Shaping a minibinder against a Bacillaceae AarF/UbiB family protein

An isoleucine sat in the middle of the site, a greasy side chain on a helix otherwise rich in charged and polar residues. The target was an AarF/UbiB family protein from Bacillaceae, possibly a single domain of it, and the binder was a 66-residue minibinder that met it with its second and third helices.

Target sequence: MNEFQTITVKRSGKSTHINNPTEYKLIGKGRQGAVFKLSENRCVKIYVEEKYCRREKRALISAQDFNIVPKVYEVGSNYIVMEYIEGKSLDDYLQQFNTFPEDIAKQLIRIFTVMEEIGFTRIDAKLRHLLMNKKGEIKVIDHVYSFRKKHRYPIDLFEGLKKLKLFDSFIEQVKKVDQEQLNKWMKKRG

Starting binder: MFDEVLRFLRRMKPKNEKQRRLVEEFMHIAELYREVFKDSDPEEQKELERLFEAQFRRFLRAFAAN

A model of the two together, with the target as the first chain:
Amino acid sequence: MNEFQTITVKRSGKSTHINNPTEYKLIGKGRQGAVFKLSENRCVKIYVEEKYCRREKRALISAQDFNIVPKVYEVGSNYIVMEYIEGKSLDDYLQQFNTFPEDIAKQLIRIFTVMEEIGFTRIDAKLRHLLMNKKGEIKVIDHVYSFRKKHRYPIDLFEGLKKLKLFDSFIEQVKKVDQEQLNKWMKKRG
Amino acid sequence: MFDEVLRFLRRMKPKNEKQRRLVEEFMHIAELYREVFKDSDPEEQKELERLFEAQFRRFLRAFAAN
Repeated sequence: MNEFQTITVKRSGKSTHINNPTEYKLIGKGRQGAVFKLSENRCVKIYVEEKYCRREKRALISAQDFNIVPKVYEVGSNYIVMEYIEGKSLDDYLQQFNTFPEDIAKQLIRIFTVMEEIGFTRIDAKLRHLLMNKKGEIKVIDHVYSFRKKHRYPIDLFEGLKKLKLFDSFIEQVKKVDQEQLNKWMKKRG
Repeated sequence: MFDEVLRFLRRMKPKNEKQRRLVEEFMHIAELYREVFKDSDPEEQKELERLFEAQFRRFLRAFAAN
């Protein structure tokens, strides 16, 4: 039995209540659950409801061989042990730029292409859920809705980029890197 | 299906380190699928099988290419 299994995460109204009798530090909390650091390279997400865990497990295992999500080490009924990605979200990382970096655009295009190939119905990600590791590789987190919401173009990504004043620059990079993908997005967007 | 694929993977003869690592990684993926499959309803199980078959074909191509 893993020590972290003594941690409980419960919904309390609109908030999340955590009882953590362990030394593992809380590193993220949301309406679906909470994330605790287990080591330098591992974390565990513990869910308020088993249905959220079940939904995220399916998405994560389907993407394991594409290198776009955290590596999964162990799954339980109410928890997932996965790779701890030490690094900045794109929401933080991109604030230093006034033009969107080409290498990041290439990675995002690949990520969304893979999501479509896998069959995710939500072909999208929020900037805060795109984590960059020390090697500069982007991993997508928060997959509870990957098969449950329908986003045919990355509306959440686009909204985040507009807030950072990087949307036009990003579109120019996508046009340069993969015109066909840009055309698909603009057609679906209308 | 997952037990059959796991037995197949255990019988494979990797010729180099790249092939050995590919087999180890895919065995781990197959074990994850088996665990998630147990908790899934019939419709989810059908989709998991489809996803797994696609990943298995990709693994076989990668193994043969190295």

Every structure and every change in binding described here was computed, and none was measured at the bench. Each candidate was built on the baseline, the best design up to that point, and compared with it.

The first candidate was p.His28Asn, in helix 2, where the histidine hydrogen-bonded to the backbone of target Val72 and lay against Tyr73. The prediction was that, if tested, it should come out behind the baseline. Asn28 made no lasting contact, probably because it was too short to reach the backbone and had no ring to offer the tyrosine.

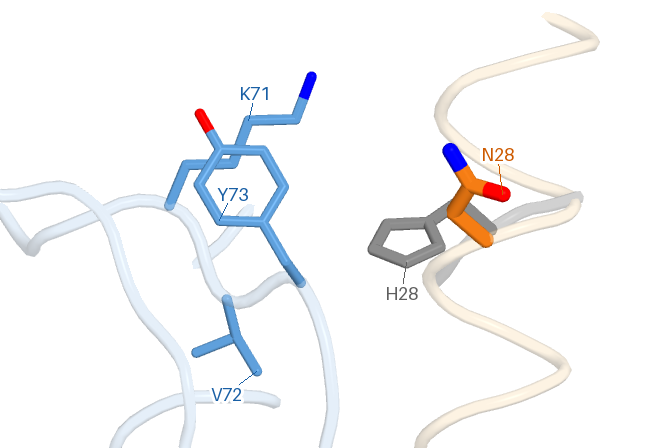
The p.His28Asn swap near target Lys71, Val72 and Tyr73, with the old side chain gray, the new one orange and target residues blue. The close-ups each come from a single predicted structure, whose polar contacts are dashed; the text counts only contacts that most of the models share.

In helix 3, p.Leu51Tyr replaced a leucine resting on target Ser62 and Phe147. Predicted binding seemed weaker than the baseline's. The tyrosine kept both partners, but binder Gln55 traded its hydrogen bond to target Asp65 for one to the Ser62 backbone, and binder Leu48 reached target Ile61. The larger ring may have crowded its neighbours.

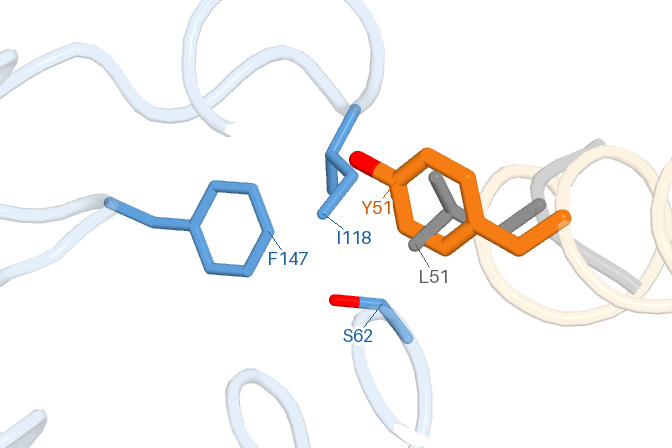
The p.Leu51Tyr swap with target Ser62, Ile118 and Phe147.

One turn along, p.Gln55Thr changed a glutamine that touched target Ser62 and Asp65 and hydrogen-bonded to the latter. It was predicted to strengthen binding greatly, and became the baseline. Thr55 simply leaned on Asp65, so the contacts alone did not explain the gain. Perhaps a compact side chain let the helices settle together more comfortably.

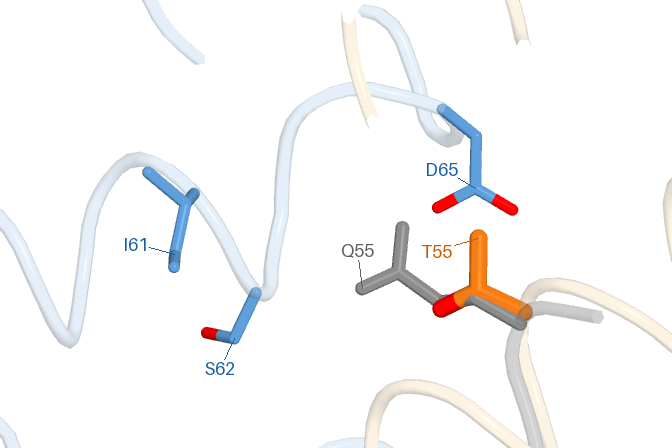
The p.Gln55Thr swap with target Ile61, Ser62 and Asp65.

Next, p.Arg58Ser removed the binder arginine that formed a salt bridge with target Asp65 and lay on Phe66. Modelled affinity fell sharply. Serine held neither partner, binder Ile29 came off target Gln64 and Asp65, and binder Leu48 left the target's own Arg58. The arginine appeared to steady the interface well beyond its immediate surroundings.

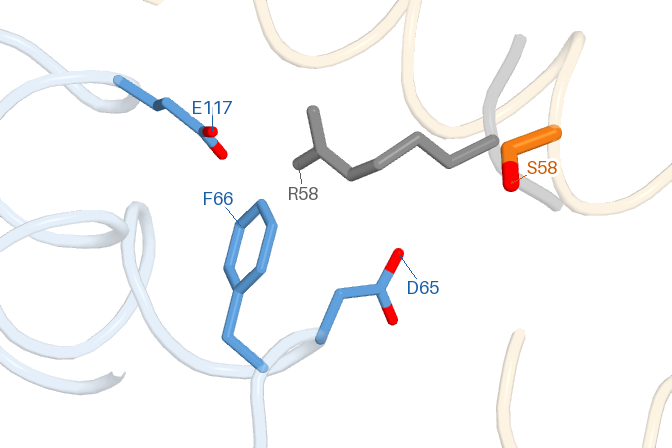
The p.Arg58Ser swap with target Asp65, Phe66 and Glu117.

The pair p.His28Met and p.Tyr33Leu altered both the histidine at target Val72 and Tyr73 and a tyrosine covering target Ile61. This variant showed much poorer predicted binding, and the binder could not be placed reliably. Methionine cannot donate the histidine's hydrogen bond, a plausible cause, but the two swaps could not be separated.

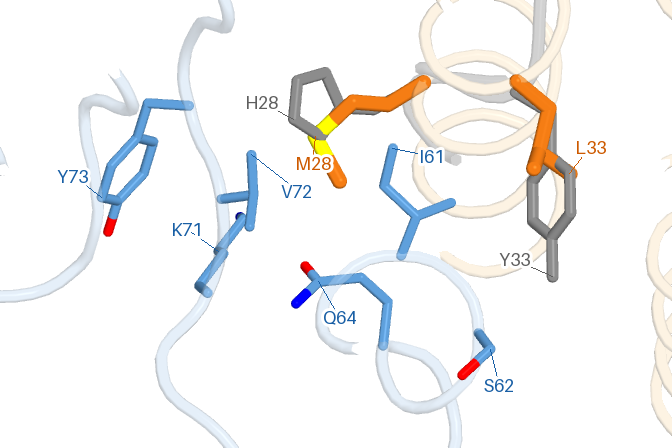
The p.His28Met and p.Tyr33Leu swaps with target Ile61, Gln64, Val72 and Tyr73 among the residues drawn.

Another candidate combined p.Glu35Thr, at a glutamate that only grazed target Val75, with p.Leu48Trp, at a leucine touching target Arg58. It was expected to come out ahead if tested, and both swaps joined the baseline. Thr35 settled on Val75, and Trp48 spanned target Arg58 and Ile61. Binder Glu47 also met that arginine, while binder Val36 left target Lys57. Threonine's methyl suits a valine and an indole can cover an arginine, so either swap might have helped.

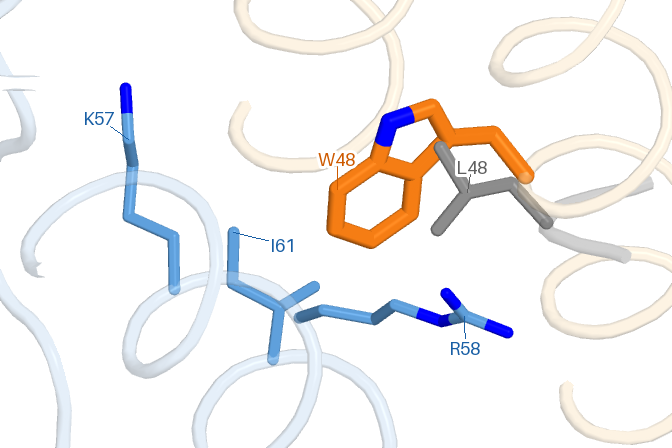
The p.Leu48Trp swap with target Lys57, Arg58 and Ile61.

Then came p.Ile29Val with p.Glu44Ser. The isoleucine had rested on target Gln64 and Asp65, and the glutamate had formed a salt bridge with target Arg54. Computed binding strength was far below the baseline's. Val29 only brushed Gln64, Ser44 lost hold of the target, and binder Thr55 switched from packing against Asp65 to hydrogen-bonding with it. Both shortened side chains gave something up, and either could have been responsible.

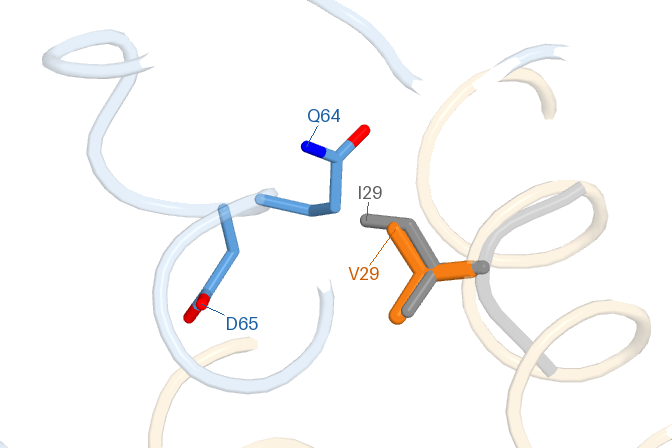
The p.Ile29Val swap with target Gln64 and Asp65.

The swap p.Glu31Lys reversed the charge of a helix 2 residue with no regular partner on the target. It was predicted to leave binding about the same. The lysine found no partner either, and presumably lay too far out for its charge to matter.

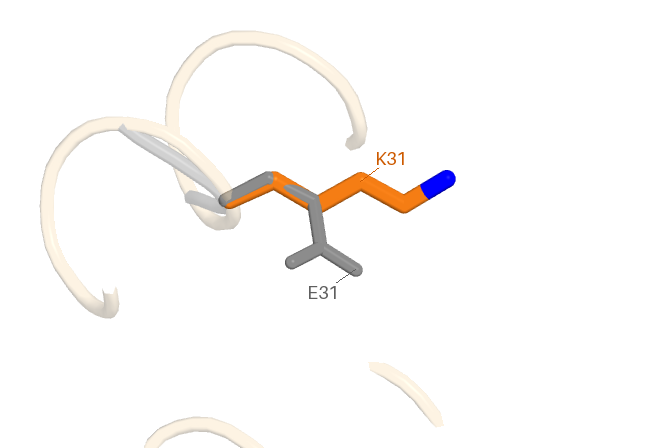
The p.Glu31Lys swap, with no target residue near enough to draw.

In the next candidate, p.Ala30Val changed a residue outside the interface and p.Trp48Leu undid the tryptophan on target Arg58 and Ile61. Predicted affinity stayed put, and the baseline kept Ala30 and Trp48. Val30 made no lasting contact and Leu48 held only Arg58. Elsewhere, binder Val36 and Leu51 regained target Lys57 and Phe147 respectively, while Thr55 slipped off Asp65. This hinted that tryptophan was dispensable and that Thr35 had contributed to the earlier gain, though the accompanying valine prevented a clean comparison.

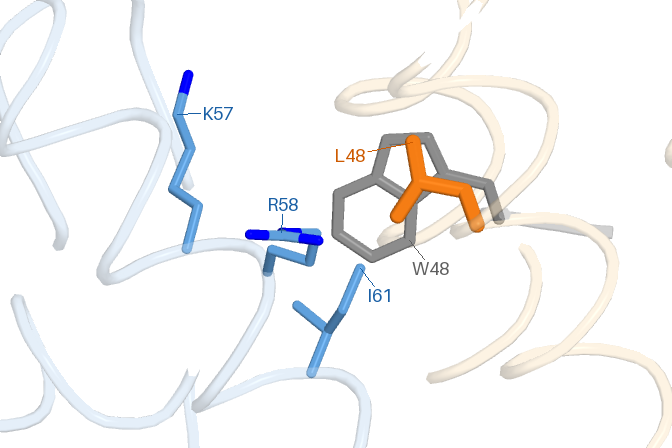
The p.Trp48Leu swap with target Lys57, Arg58 and Ile61.

With p.Asp39Ser, the change fell on an aspartate that had paired with target Lys57 in the starting design but no longer did so consistently. The variant showed essentially unchanged binding in the model. Serine also stayed clear of the target, so there was apparently little left to lose.

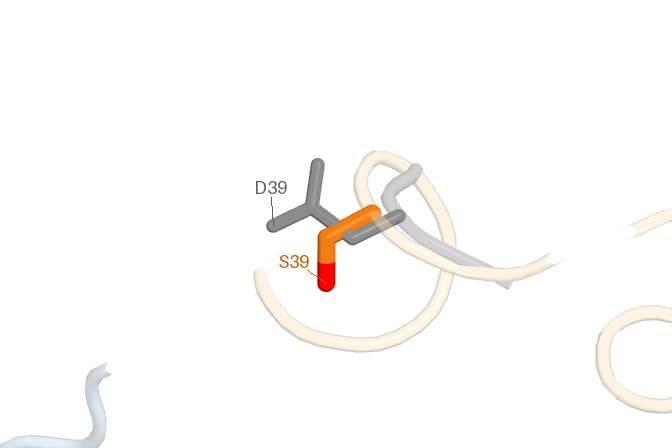
The p.Asp39Ser swap, with no target residue within drawing range.

That same p.Asp39Ser was then combined with p.Glu25Leu, at another residue without a steady partner. If tested, the pair was expected to finish level with the baseline. Ser39 remained free, Leu25 reached target Asp65, and binder His28 lost its packing against target Tyr73. A leucine probably gains little from meeting a carboxylate.

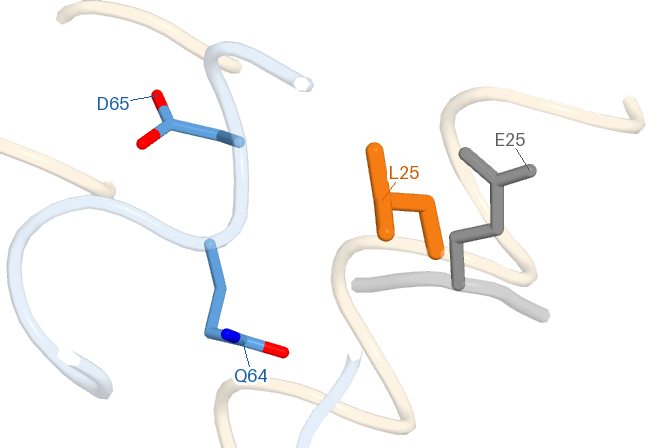
The p.Glu25Leu swap with target Gln64 and Asp65.

The pair p.His28Gln and p.Leu32Phe changed the histidine at target Val72 and Tyr73 and the leucine a turn away, which nestled against target Ile61 and Val72. Predicted binding was far weaker, with no trustworthy arrangement of the complex. Glutamine may have missed the histidine's geometry, phenylalanine may have been too bulky, or both.

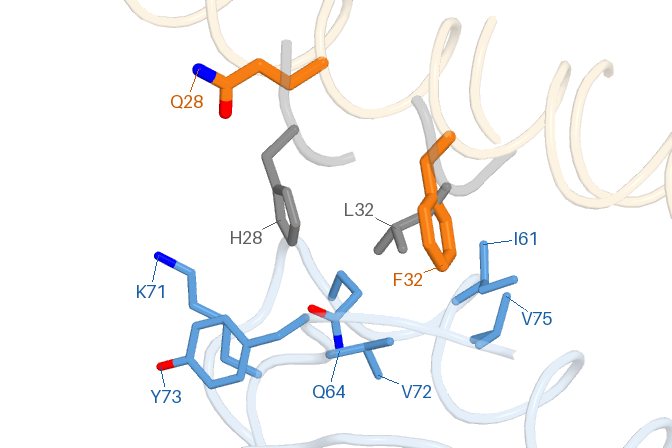
The p.His28Gln and p.Leu32Phe swaps with target Ile61, Val72, Tyr73 and Val75 among the residues drawn.

The swap p.Arg58Phe returned to the binder arginine on target Asp65 and Phe66. It was predicted to weaken binding severely. The ring touched both residues but could form no salt bridge. Binder Glu44 also lost its bridge to target Arg54, and Thr55 came off Asp65. Taken with the serine result, this suggested that the position needed positive charge and that bulk was no substitute.

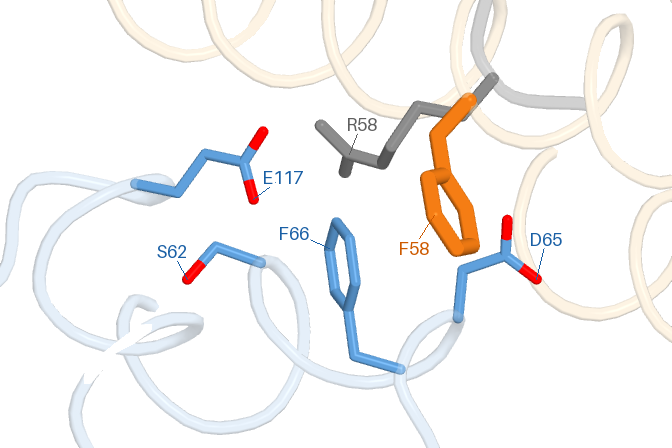
The p.Arg58Phe swap with target Ser62, Asp65, Phe66 and Glu117.

Together, p.Leu32Ala and p.Tyr33Phe trimmed two residues lying on target Ile61, the leucine also touching Val72. Expected affinity dropped steeply, and no dependable complex emerged. Alanine probably left a hollow in the hydrophobic centre, although the loss of the tyrosine's hydroxyl could not be ruled out as a cause.

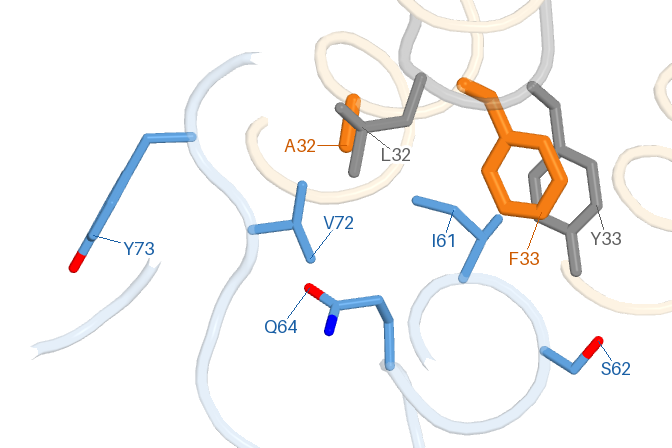
The p.Leu32Ala and p.Tyr33Phe swaps with target Ile61, Ser62, Gln64, Val72 and Tyr73.

Near the end of helix 3, p.Phe63Tyr added a hydroxyl to a ring that had no steady contact with the target. The variant's computed binding was about the same. Tyr63 likewise stayed out of the interface, which likely explained the indifference.

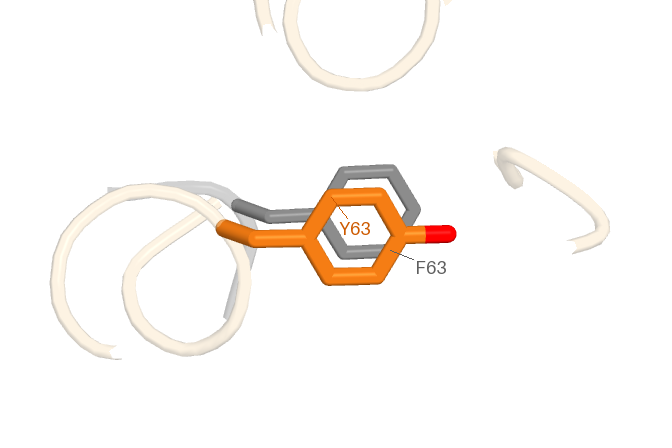
The p.Phe63Tyr swap, with no target residue close enough to show.

Another pairing put p.Leu32Phe, at the leucine on target Ile61 and Val72, with p.Glu44Asp, at the glutamate bridging to target Arg54. The model placed it far behind the baseline and could not dock it convincingly. Aspartate kept the charge but shortened its reach. Every candidate that altered Leu32 had lost its pose, pointing to a tight size requirement, though each carried a second swap.

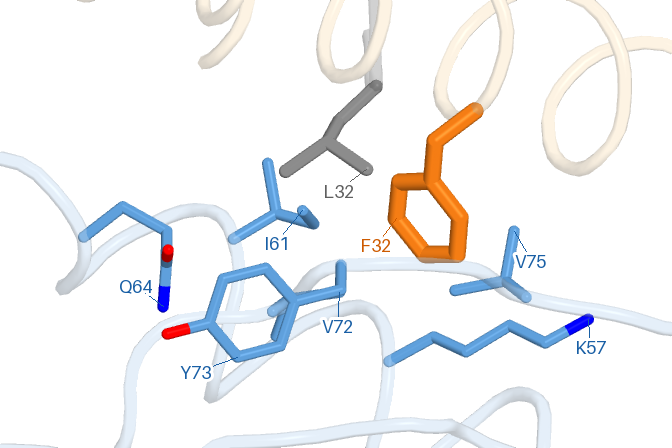
The p.Leu32Phe swap with target Ile61, Val72, Tyr73 and Val75 among the residues drawn.

The swaps p.Glu44Gln and p.Glu47Gln neutralised two helix 3 glutamates, salt-bridged to target Arg54 and Arg58 respectively. Binding strength seemed lower in the prediction. Gln44 let go, while Gln47 kept a hydrogen bond to target Arg58. Since the side chains were nearly unchanged in size, lost charge was the likely reason, at one position or both.

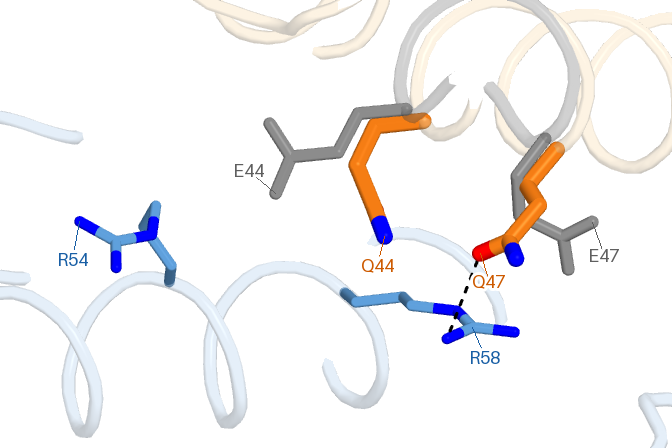
The p.Glu44Gln and p.Glu47Gln swaps with target Arg54 and Arg58.

On its own, p.Glu25Leu replaced the glutamate that had no regular target partner. It was predicted to leave binding essentially unchanged. Leu25 again touched target Asp65, and again the extra contact brought no evident benefit.

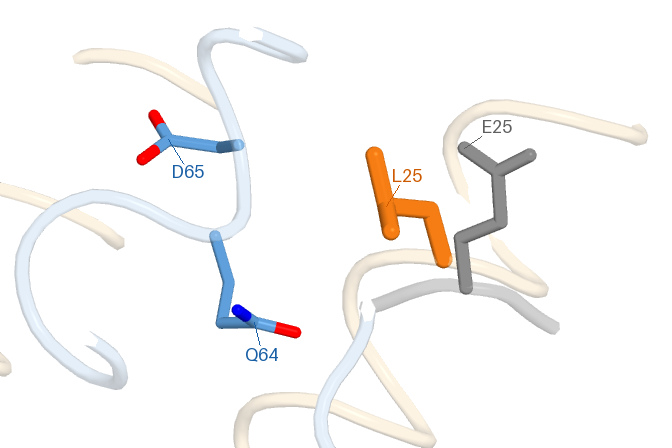
The p.Glu25Leu swap with target Gln64 and Asp65.

The best design therefore carried p.Gln55Thr, p.Glu35Thr and p.Leu48Trp. It was predicted to bind far better than the starting design, with a confidently modelled interface.

Final binder: MFDEVLRFLRRMKPKNEKQRRLVEEFMHIAELYRTVFKDSDPEEQKEWERLFEATFRRFLRAFAAN

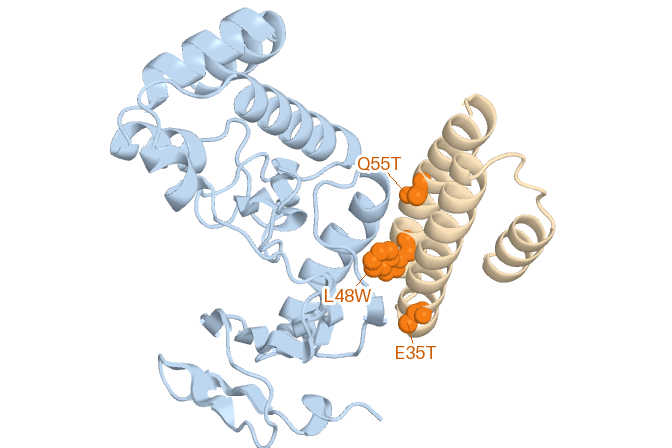
The whole final complex, with the target pale blue, the binder pale orange and side chains that differ from the start as orange spheres.

For this target, the predictions favored a close-fitting hydrophobic centre with complementary charges around it. Binder Leu32, Tyr33, Val36 and Trp48 covered target Ile61, although leucine seemed acceptable at 48. Histidine was preferred at binder position 28, for the Val72 backbone and Tyr73. Around target Asp65, the models favored arginine at 58, compact threonine at 55 and, less certainly, isoleucine at 29. Glutamates at 44 and 47 matched the target's Arg54 and Arg58, and threonine at 35 suited its Val75.

The predictions argued against removing those charges, shortening Glu44, putting tyrosine at 51 or resizing Leu32, with the caution that the evidence at 29, 32, 33, 35, 44, 47 and 48 came only from paired swaps. The swaps tried at binder positions 25, 30, 31, 39 and 63 appeared to make little difference.